# Reading a minibinder interface on a YqaJ recombinase domain

An arginine juts from a helix of our target, its long, positively charged side chain flanked by a lysine and a cysteine. The target is the YqaJ viral recombinase domain-containing protein from Ruminococcus callidus, possibly just one domain of it, and the design is a 90-residue minibinder.

Target: MIAEYLGWDVVPGSGARDFHPGDIRSDCHLGECKTHTKTVNDIKFYSRVWNKIQHEAESEMRCPILFADNGTQKIENTWCMLPKRCVNILTLECVHNPDIKCNKSGIVIKHKYMKDTLHYSYAIIVSDFPDVSYPVMIVSLPTFKGILDGDL

Starting binder: MSDEEKLEKVALKLAKRLVKRARRKGRKINVTMYLIVGDKIYEAKGTVDMKGNAEIKKVRLLTDEEKVDYLRNNGSGSTPPFYIPESVLQ

The predicted pose of the binder on its target:
């Protein structure tokens, strides 16, 4: 679903084995997909998962990106986290919410908050994600697609 | 060997990945790539043709001012930066 929507390749053995890094990739990105088979109320970006995909992407000289959904298997309910420096934010409406907090394990955000806030061309900037020295950005999957296509 | 010279081999490999763009355009293309190595950003300019033959013309370290401008405007083109392990420059 995500790979087809973006026009990216599926990495062989993804989701079943650890012998190939990441789940999906393009010439410039390596992505890990954390999707669910049952609907959940929270979107989670775990520090351990991010650090793994960051290391794998760097070893392949790609930009890391982490995808998470709410279990509905729908594009409009899928969200992306990637380094802020990998995206031109001049065309984005950046949201800063002091109630969104990182802990040692990463970040957990209510899916309803994501739907109500992260409209097309909106982004959340997270400056304190654990174990990274740079800010990360959270956007909807359609917003990321708009960035890739040059619409944003 | 300078860091720019070491990165030339890396940039050549990365330019070959961009062969799909040359095929989509139906011709040899010029490529500009940005390589992030720790806190440094390098600009690499070269070409790639439809057969995957690539050539790197120049790799240079961005000045501090250019780095600030790049980080402010990154993503204005269609190619995100490439992340390069610092160990490449050992």
């Amino acid at each position: 679903m995500i790979a087809e929507y973006l026009g990216w390749d599926v990495v062989p053995g993804s989701g079943a084995r650890d012998f190939h890094p990441g789940d999906i990739r393009s010439d410039c990105h390596l992505g890990e997909c954390k999707t669910h088979t049952k609907t959940v109320n929270d979107i989670k970006f775990y520090s351990r998962v991010w650090n793994k995909i960051q290391h794998e992407a760097e070893s392949e000289m790609r930009c890391p990106i982490l995808f998470a959904d709410n279990g509905t298997q729908k594009i409009e309910n899928t969200w992306c986290m990637l380094p802020k420096r990998c995206v031109n934010i001049l065309t984005l409406e950046c949201v800063h919410n002091p109630d969104i907090k990182c802990n040692k394990s990463g970040i957990v955000i209510k899916h309803k908050y994501m739907k109500d806030t992260l409209h097309y061309s909106y982004a959340i900037i997270v400056s304190d994600f654990p174990d990274v020295s740079y800010p990360v950005m959270i956007v909807s999957l359609p917003t990321f697609k708009g960035i890739l296509d040059g619409d944003l | 060997m300078s860091d720019e010279e070491k990165l030339e081999k890396v940039a050549l490999k990365l330019a070959k990945r961009l062969v799909k763009r040359a095929r989509r355009k139906g011709r040899k293309i010029n490529v500009t790539m940005y390589l992030i190595v720790g806190d440094k950003i390098y600009e690499a300019k070269g070409t790639v043709d439809m057969k995957g033959n690539a050539e790197i013309k120049k790799v240079r370290l961005l000045t501090d001012e250019e780095k600030v401008d790049y980080l402010r405007n990154n993503g204005s083109g269609s190619t995100p930066p490439f992340y390069i392990p610092e160990s490449v420059l050992q």

Every structure and outcome here is a model's prediction, untested by experiment.

At the outset, the binder's first helix lies along the target's Asp27, Met61 and Arg62. The binder's Pro80 rests against the target's Cys28 and His29, and its Tyr83 reaches that arginine, Arg85. Each variant is built on the running best.

## 1. N74L

Does N74L increase predicted binding, decrease it, or leave it unchanged? It decreases it.

The binder's Asn74, in a loop, only grazes the target's Asn88. With leucine there, the model cannot place the binder reliably, and so faint an original contact does not explain why.

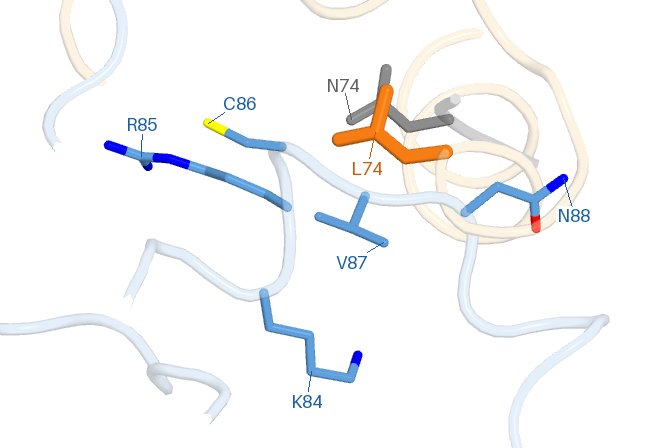
N74L laid onto the earlier pose near target Lys84 to Asn88, with the old side chain gray, the new one orange and target residues blue. These views use one predicted model apiece and draw its polar contacts as dashes; some don't hold up in repeat predictions, and the text doesn't count them.

## 2. R17K, F82Q, Y83S

With R17K, F82Q and Y83S, would you expect a stronger or weaker binder? The prediction is weaker.

The binder's helical Arg17 hydrogen-bonds to the backbone of target Asp27 and Glu60. On a binder strand, Phe82 covers target Cys28, while Tyr83 meets Arg62, Cys63, Arg85 and Cys86. The variant has no dependable pose. Losing two rings and arginine's branched hydrogen-bonding tip could each contribute.

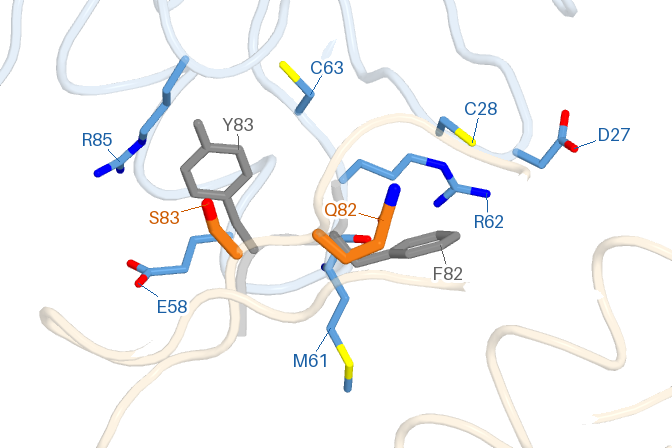
Y83S and F82Q laid onto the earlier pose, with target Cys28, Arg62, Cys63 and Arg85.

## 3. L71E

Does L71E leave modelled binding better or worse than the running best? Better, and it carries forward.

In the binder's loop, Leu71 merely brushes target Arg85. Glutamate forms a salt bridge with that arginine and a backbone hydrogen bond to target Lys84. Negative charge plausibly suits this positive patch, outweighing the loss of two hydrogen bonds: binder Arg17 to target Asp27, and binder Tyr83 to target Arg85.

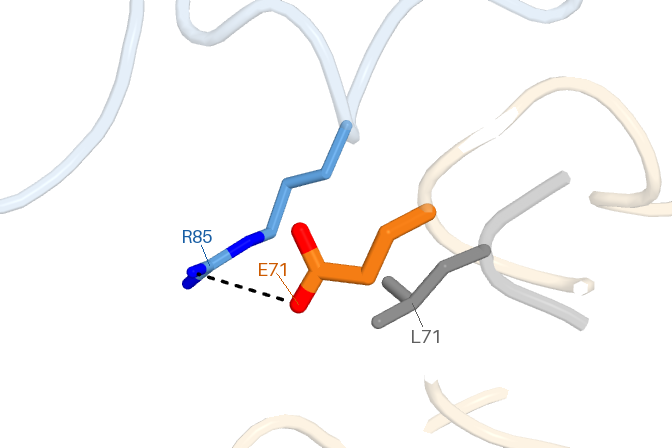
L71E beside target Arg85.

## 4. Y70F, R72K, N74L

Can the Y70F, R72K, N74L variant out-bind the running best? In the prediction it can, and all three mutations stay.

Within the same binder loop, Phe70 settles against target Arg85, which tyrosine only skimmed. Position 72 trades a glancing touch on target Lys84 for one on Leu90. Leu74 lies against target Asn88 and makes a backbone hydrogen bond to it. The binder's Glu71 switches its salt bridge to target Lys84, and its Ser76 reaches target Gly150 and Leu152.

N74L hurt on its own earlier, so its effect seems to depend on its neighbors. The credit here belongs to the group.

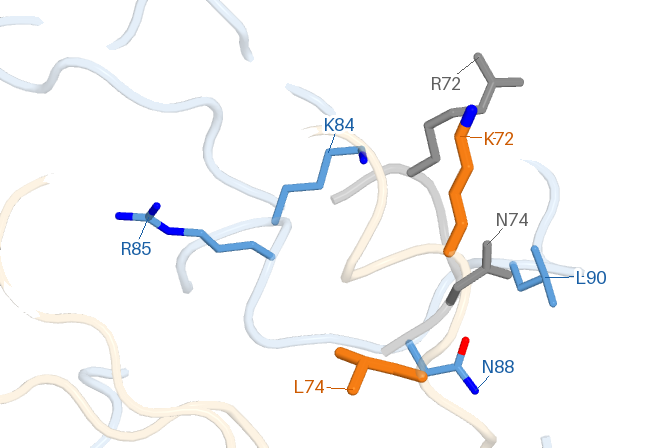
N74L and R72K with target Lys84, Arg85, Asn88 and Leu90.

## 5. V10L, R17E, R21Y

How would you classify predicted binding after V10L, R17E and R21Y: increased, decreased or unchanged? Sharply decreased.

On the binder's first helix, Val10 touches target Met61, Arg17 bonds to the target's Glu60 backbone, and Arg21 pairs with target Asp27. No reliable pose survives. Glutamate might seem a good match for the target's nearby Arg62, but it cannot donate arginine's hydrogen bonds, and tyrosine cannot keep the salt bridge. Either loss may matter.

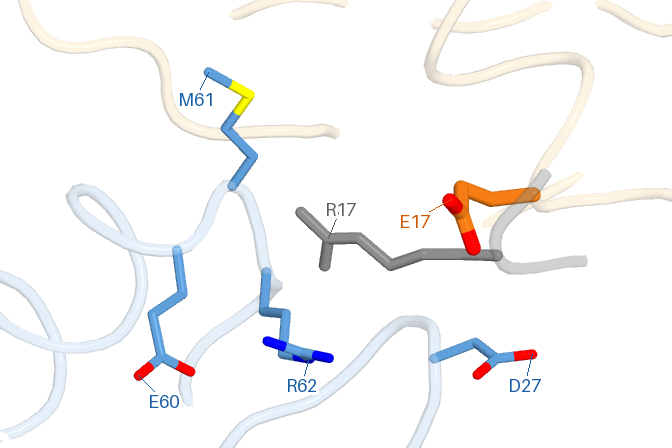
R17E with target Asp27, Glu60, Met61 and Arg62.

## 6. Y83R

Would Y83R make a stronger or weaker binder in the model? A weaker one.

The binder's Tyr83 now nestles among target Glu58, Cys63, Pro64, Pro83, Arg85 and Cys86, hydrogen-bonding to Arg85. Arginine keeps only the Glu58 contact and brings positive charge close to Arg85. Lost packing and repulsion probably both count.

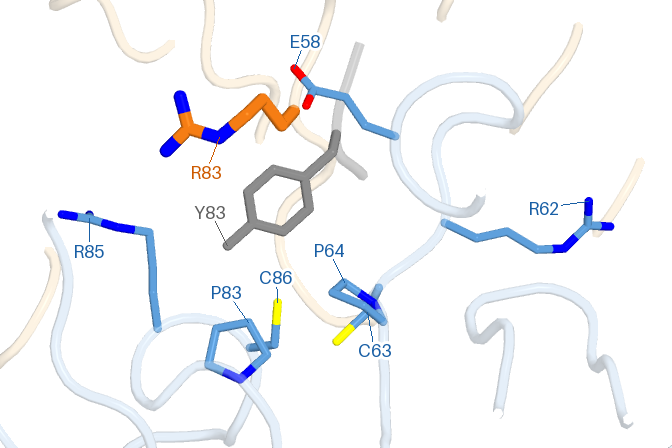
Y83R among target Glu58, Cys63, Pro64, Arg85 and Cys86.

## 7. I36V, G46A, Y83W

Do I36V, G46A and Y83W leave expected binding better or worse? Far worse.

All three sit on binder strands. Val36 still contacts target Arg85, and position 46 stays off the interface. Trp83 keeps target Cys63, Pro64 and Cys86 and adds Arg62, but loses Glu58, Pro83 and Arg85. The binder's Leu74 and Ser76 also lose their hydrogen bonds. The larger ring may fit poorly, though its effect is not isolated.

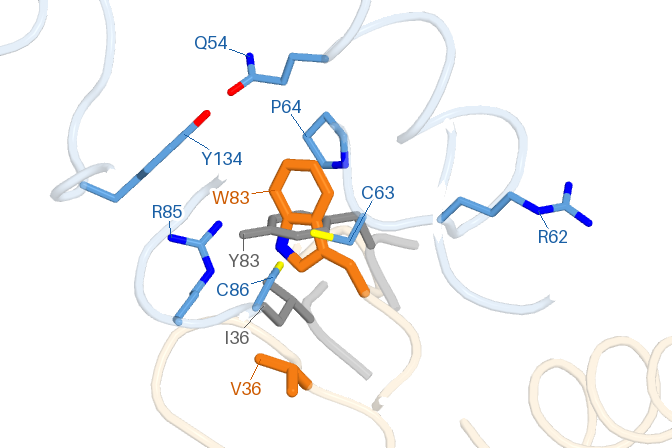
Y83W and I36V with target Arg62, Cys63, Pro64, Arg85 and Cys86.

## 8. I36Q, S76N, P80W

Is the I36Q, S76N, P80W variant predicted to out-bind the running best? No, it falls far short.

Replacing the binder's loop proline, Trp80 keeps target Cys28 and His29, hydrogen-bonds to the latter, and reaches Leu82, Phe144, Ile147 and Leu148. But the pose shifts. Binder Gln36 and Asn76 retain only faint contacts, and Phe70, Glu71 and Leu74 each lose an interaction. Extra local burial may come at the expense of the wider fit.

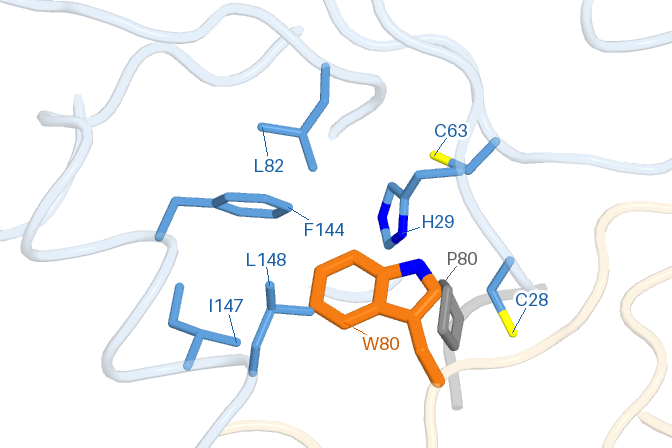
P80W with target Cys28, His29, Leu82, Phe144, Ile147 and Leu148.

## 9. Y83I

Does computed binding rise, fall or hold with Y83I? It falls steeply.

Of the target residues surrounding the binder's tyrosine, isoleucine reaches only Cys86. Binder Phe70 also leaves target Arg85, and Glu71 loses its salt bridge. Being hydrophobic is apparently not enough: this pocket seems to favor tyrosine's length and flat shape.

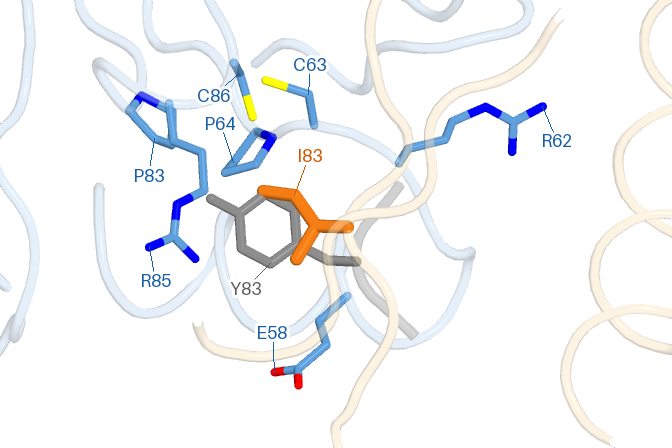
Y83I among target Glu58, Cys63, Pro64, Arg85 and Cys86.

## 10. P80K

If we make P80K, is the predicted binder stronger or weaker? Much weaker.

The binder's Pro80 fits against target Cys28, His29 and Cys63. With lysine, the model finds no convincing arrangement. Proline offers a compact nonpolar surface and restrains the backbone, and a flexible, charged residue probably supplies neither.

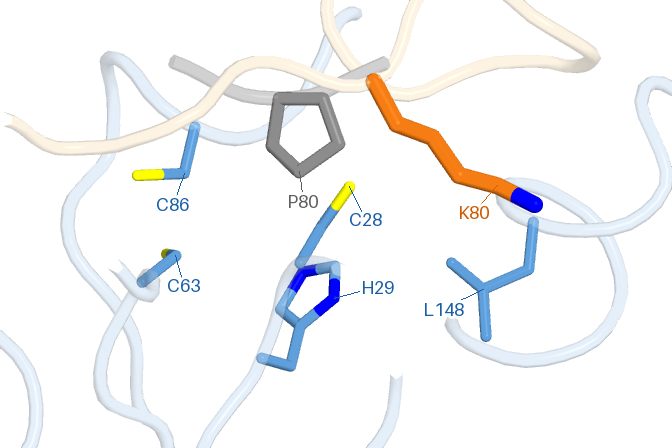
P80K with target Cys28, His29, Cys63, Cys86 and Leu148.

## 11. I36W, L74V, T79F

Is modelled binding better or worse with I36W, L74V and T79F? Much worse.

The binder's Trp36 still meets target Arg85, and Phe79 firms up a marginal loop contact with target Cys28. Val74, however, touches target Leu90 in place of Asn88, while binder Glu71 loses its salt bridge and Ser76 lets go of target Gly150 and Leu152. A rearranged loop may be responsible, but we cannot single out a mutation.

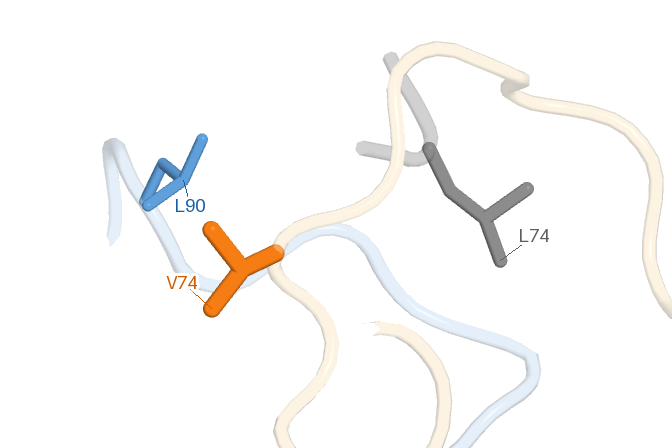
L74V beside target Leu90, with the old binder laid onto the new pose.

## 12. F70Q, K72V, S76T

Can the F70Q, K72V, S76T variant beat the running best on predicted binding? No, it roughly ties and is not kept.

In the binder's loop, Gln70 and Thr76 make no lasting target contact, Val72 only brushes target Asn88 to Leu90, and Glu71 loses its salt bridge. These losses do not explain a tie, though they suggest that those interactions are dispensable here.

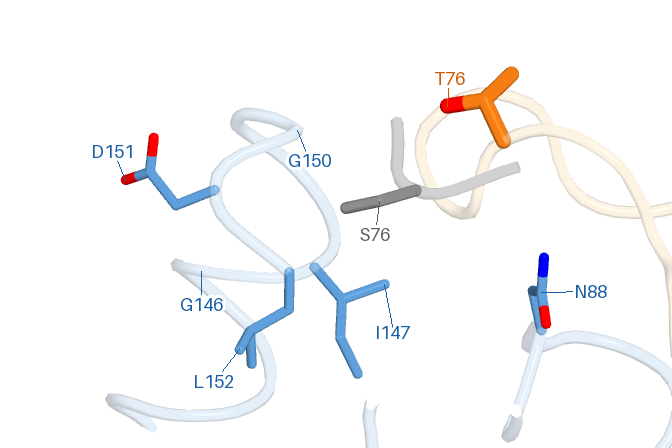
S76T near target Asn88, Ile147, Gly150 and Leu152.

## 13. L14Q, L18Q, R21I

Do L14Q, L18Q and R21I increase, decrease or preserve predicted binding? They greatly decrease it.

Along the binder's first helix, Leu14 grazes target Met61, Leu18 leans on target Asp27, and Arg21 forms a salt bridge with that aspartate. The variant cannot be docked with confidence. Removing the charge pair while making two leucines polar may unsettle this whole face.

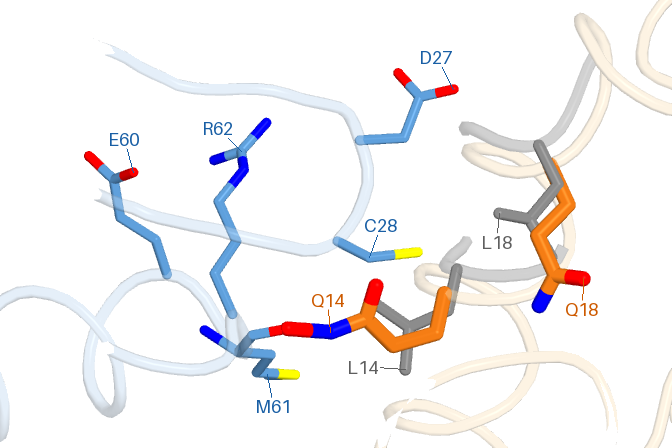
L14Q and L18Q with target Asp27, Cys28, Glu60, Met61 and Arg62.

## 14. V31I, K51E, N73L

Should we expect a stronger or weaker binder from V31I, K51E and N73L? Stronger, says the model, and this becomes the running best.

Binder position 31 lies on a strand, 51 and 73 in loops, and none holds a steady target contact before or after. Elsewhere, binder Arg17 regains its hydrogen bond to target Asp27 and Lys72 settles against target Leu90, while Ser76 loses its contacts. The benefit is presumably indirect, and the contacts do not reveal its source.

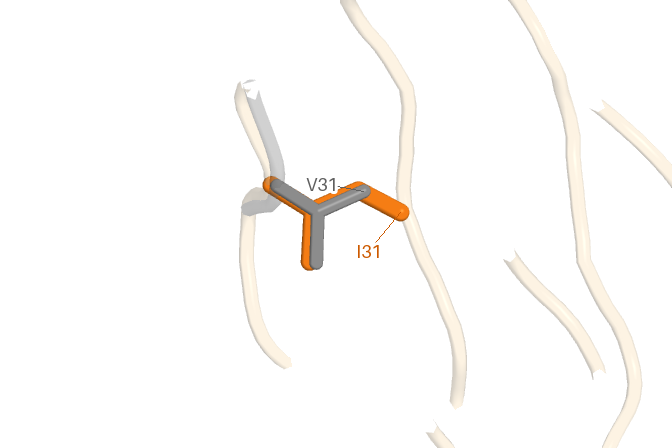
V31I, with no target residue close enough to be drawn.

## 15. P80L

Does P80L leave predicted binding better or worse? Considerably worse.

The binder's proline sits against target Cys28 and His29, whereas leucine scarcely reaches Cys28. Binder Thr79 also slips off that cysteine, and Glu71 stops lying against target Arg85. Leucine is nonpolar too, which suggests that proline's shape and backbone restraint are what count.

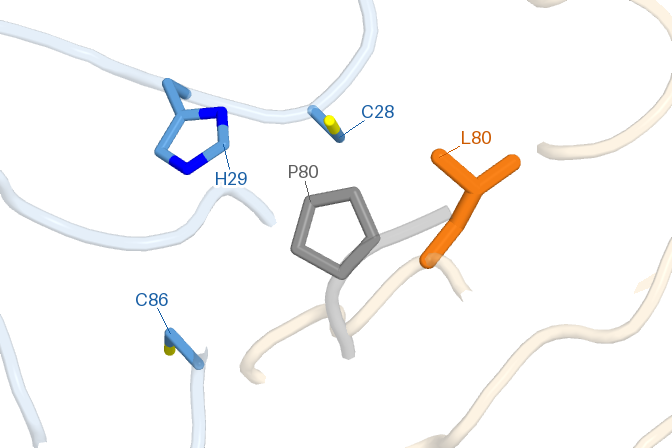
P80L with target Cys28, His29 and Cys86.

## 16. K13M, R17I, F82Y

Could the K13M, R17I, F82Y variant out-bind the running best? No, the prediction puts it far behind.

The binder's Lys13 and Phe82 both touch target Met61, with Phe82 also covering Cys28. Binder Arg17 hydrogen-bonds to the backbone of target Asp27, Glu60 and Met61, which isoleucine's side chain cannot do. That is a likely reason no trustworthy pose emerges, although Arg17 is never changed alone.

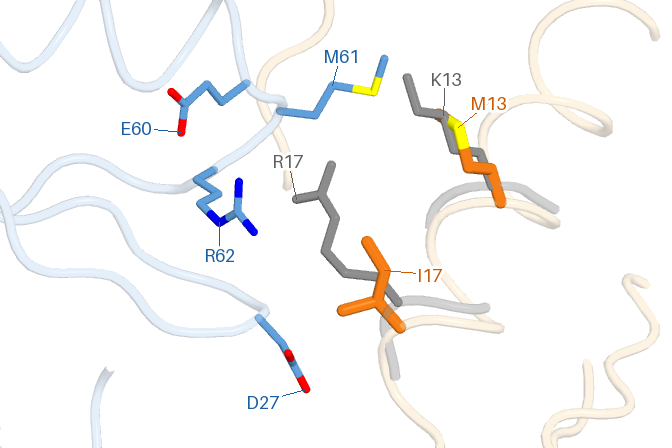
R17I and K13M with target Asp27, Glu60, Met61 and Arg62.

## What this target wants

The best design is variant 14, carrying V31I, K51E, Y70F, L71E, R72K, N73L and N74L. Its interface is confidently modelled, and its predicted binding far exceeds that of the start.

Final binder: MSDEEKLEKVALKLAKRLVKRARRKGRKINITMYLIVGDKIYEAKGTVDMEGNAEIKKVRLLTDEEKVDFEKLLGSGSTPPFYIPESVLQ

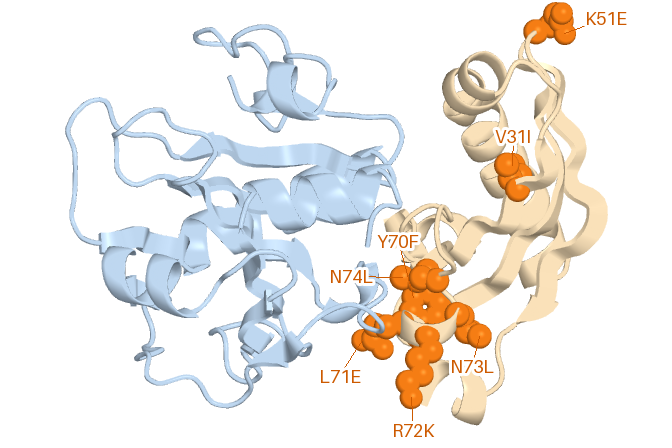
The final complex, with the target pale blue, the binder pale orange and side chains that differ from the start as orange spheres.

The predictions most clearly favor two binder residues: Tyr83 in the pocket around target Cys63, Pro64 and Cys86, and Pro80 against target Cys28 and His29. Every variant replacing either fares worse.

On the binder's first helix, they favor Arg17 for hydrogen bonds to the target backbone, with nonpolar Leu18 and positive Arg21 beside target Asp27. Binder Phe82 supplies a ring against target Cys28 and Met61, and Ile36 a nonpolar contact with Arg85. This evidence comes from grouped mutations and is less certain.

In the binder's loop, they favor glutamate at 71, facing target Lys84 and Arg85. Leu74 suits target Asn88 in the remodelled loop, while positions 70, 72 and 76 appear more tolerant.

The predictions argue against positive charge at binder position 83, stripping the helix of its arginines, and adding bulk that gains local contacts while displacing the rest of the interface.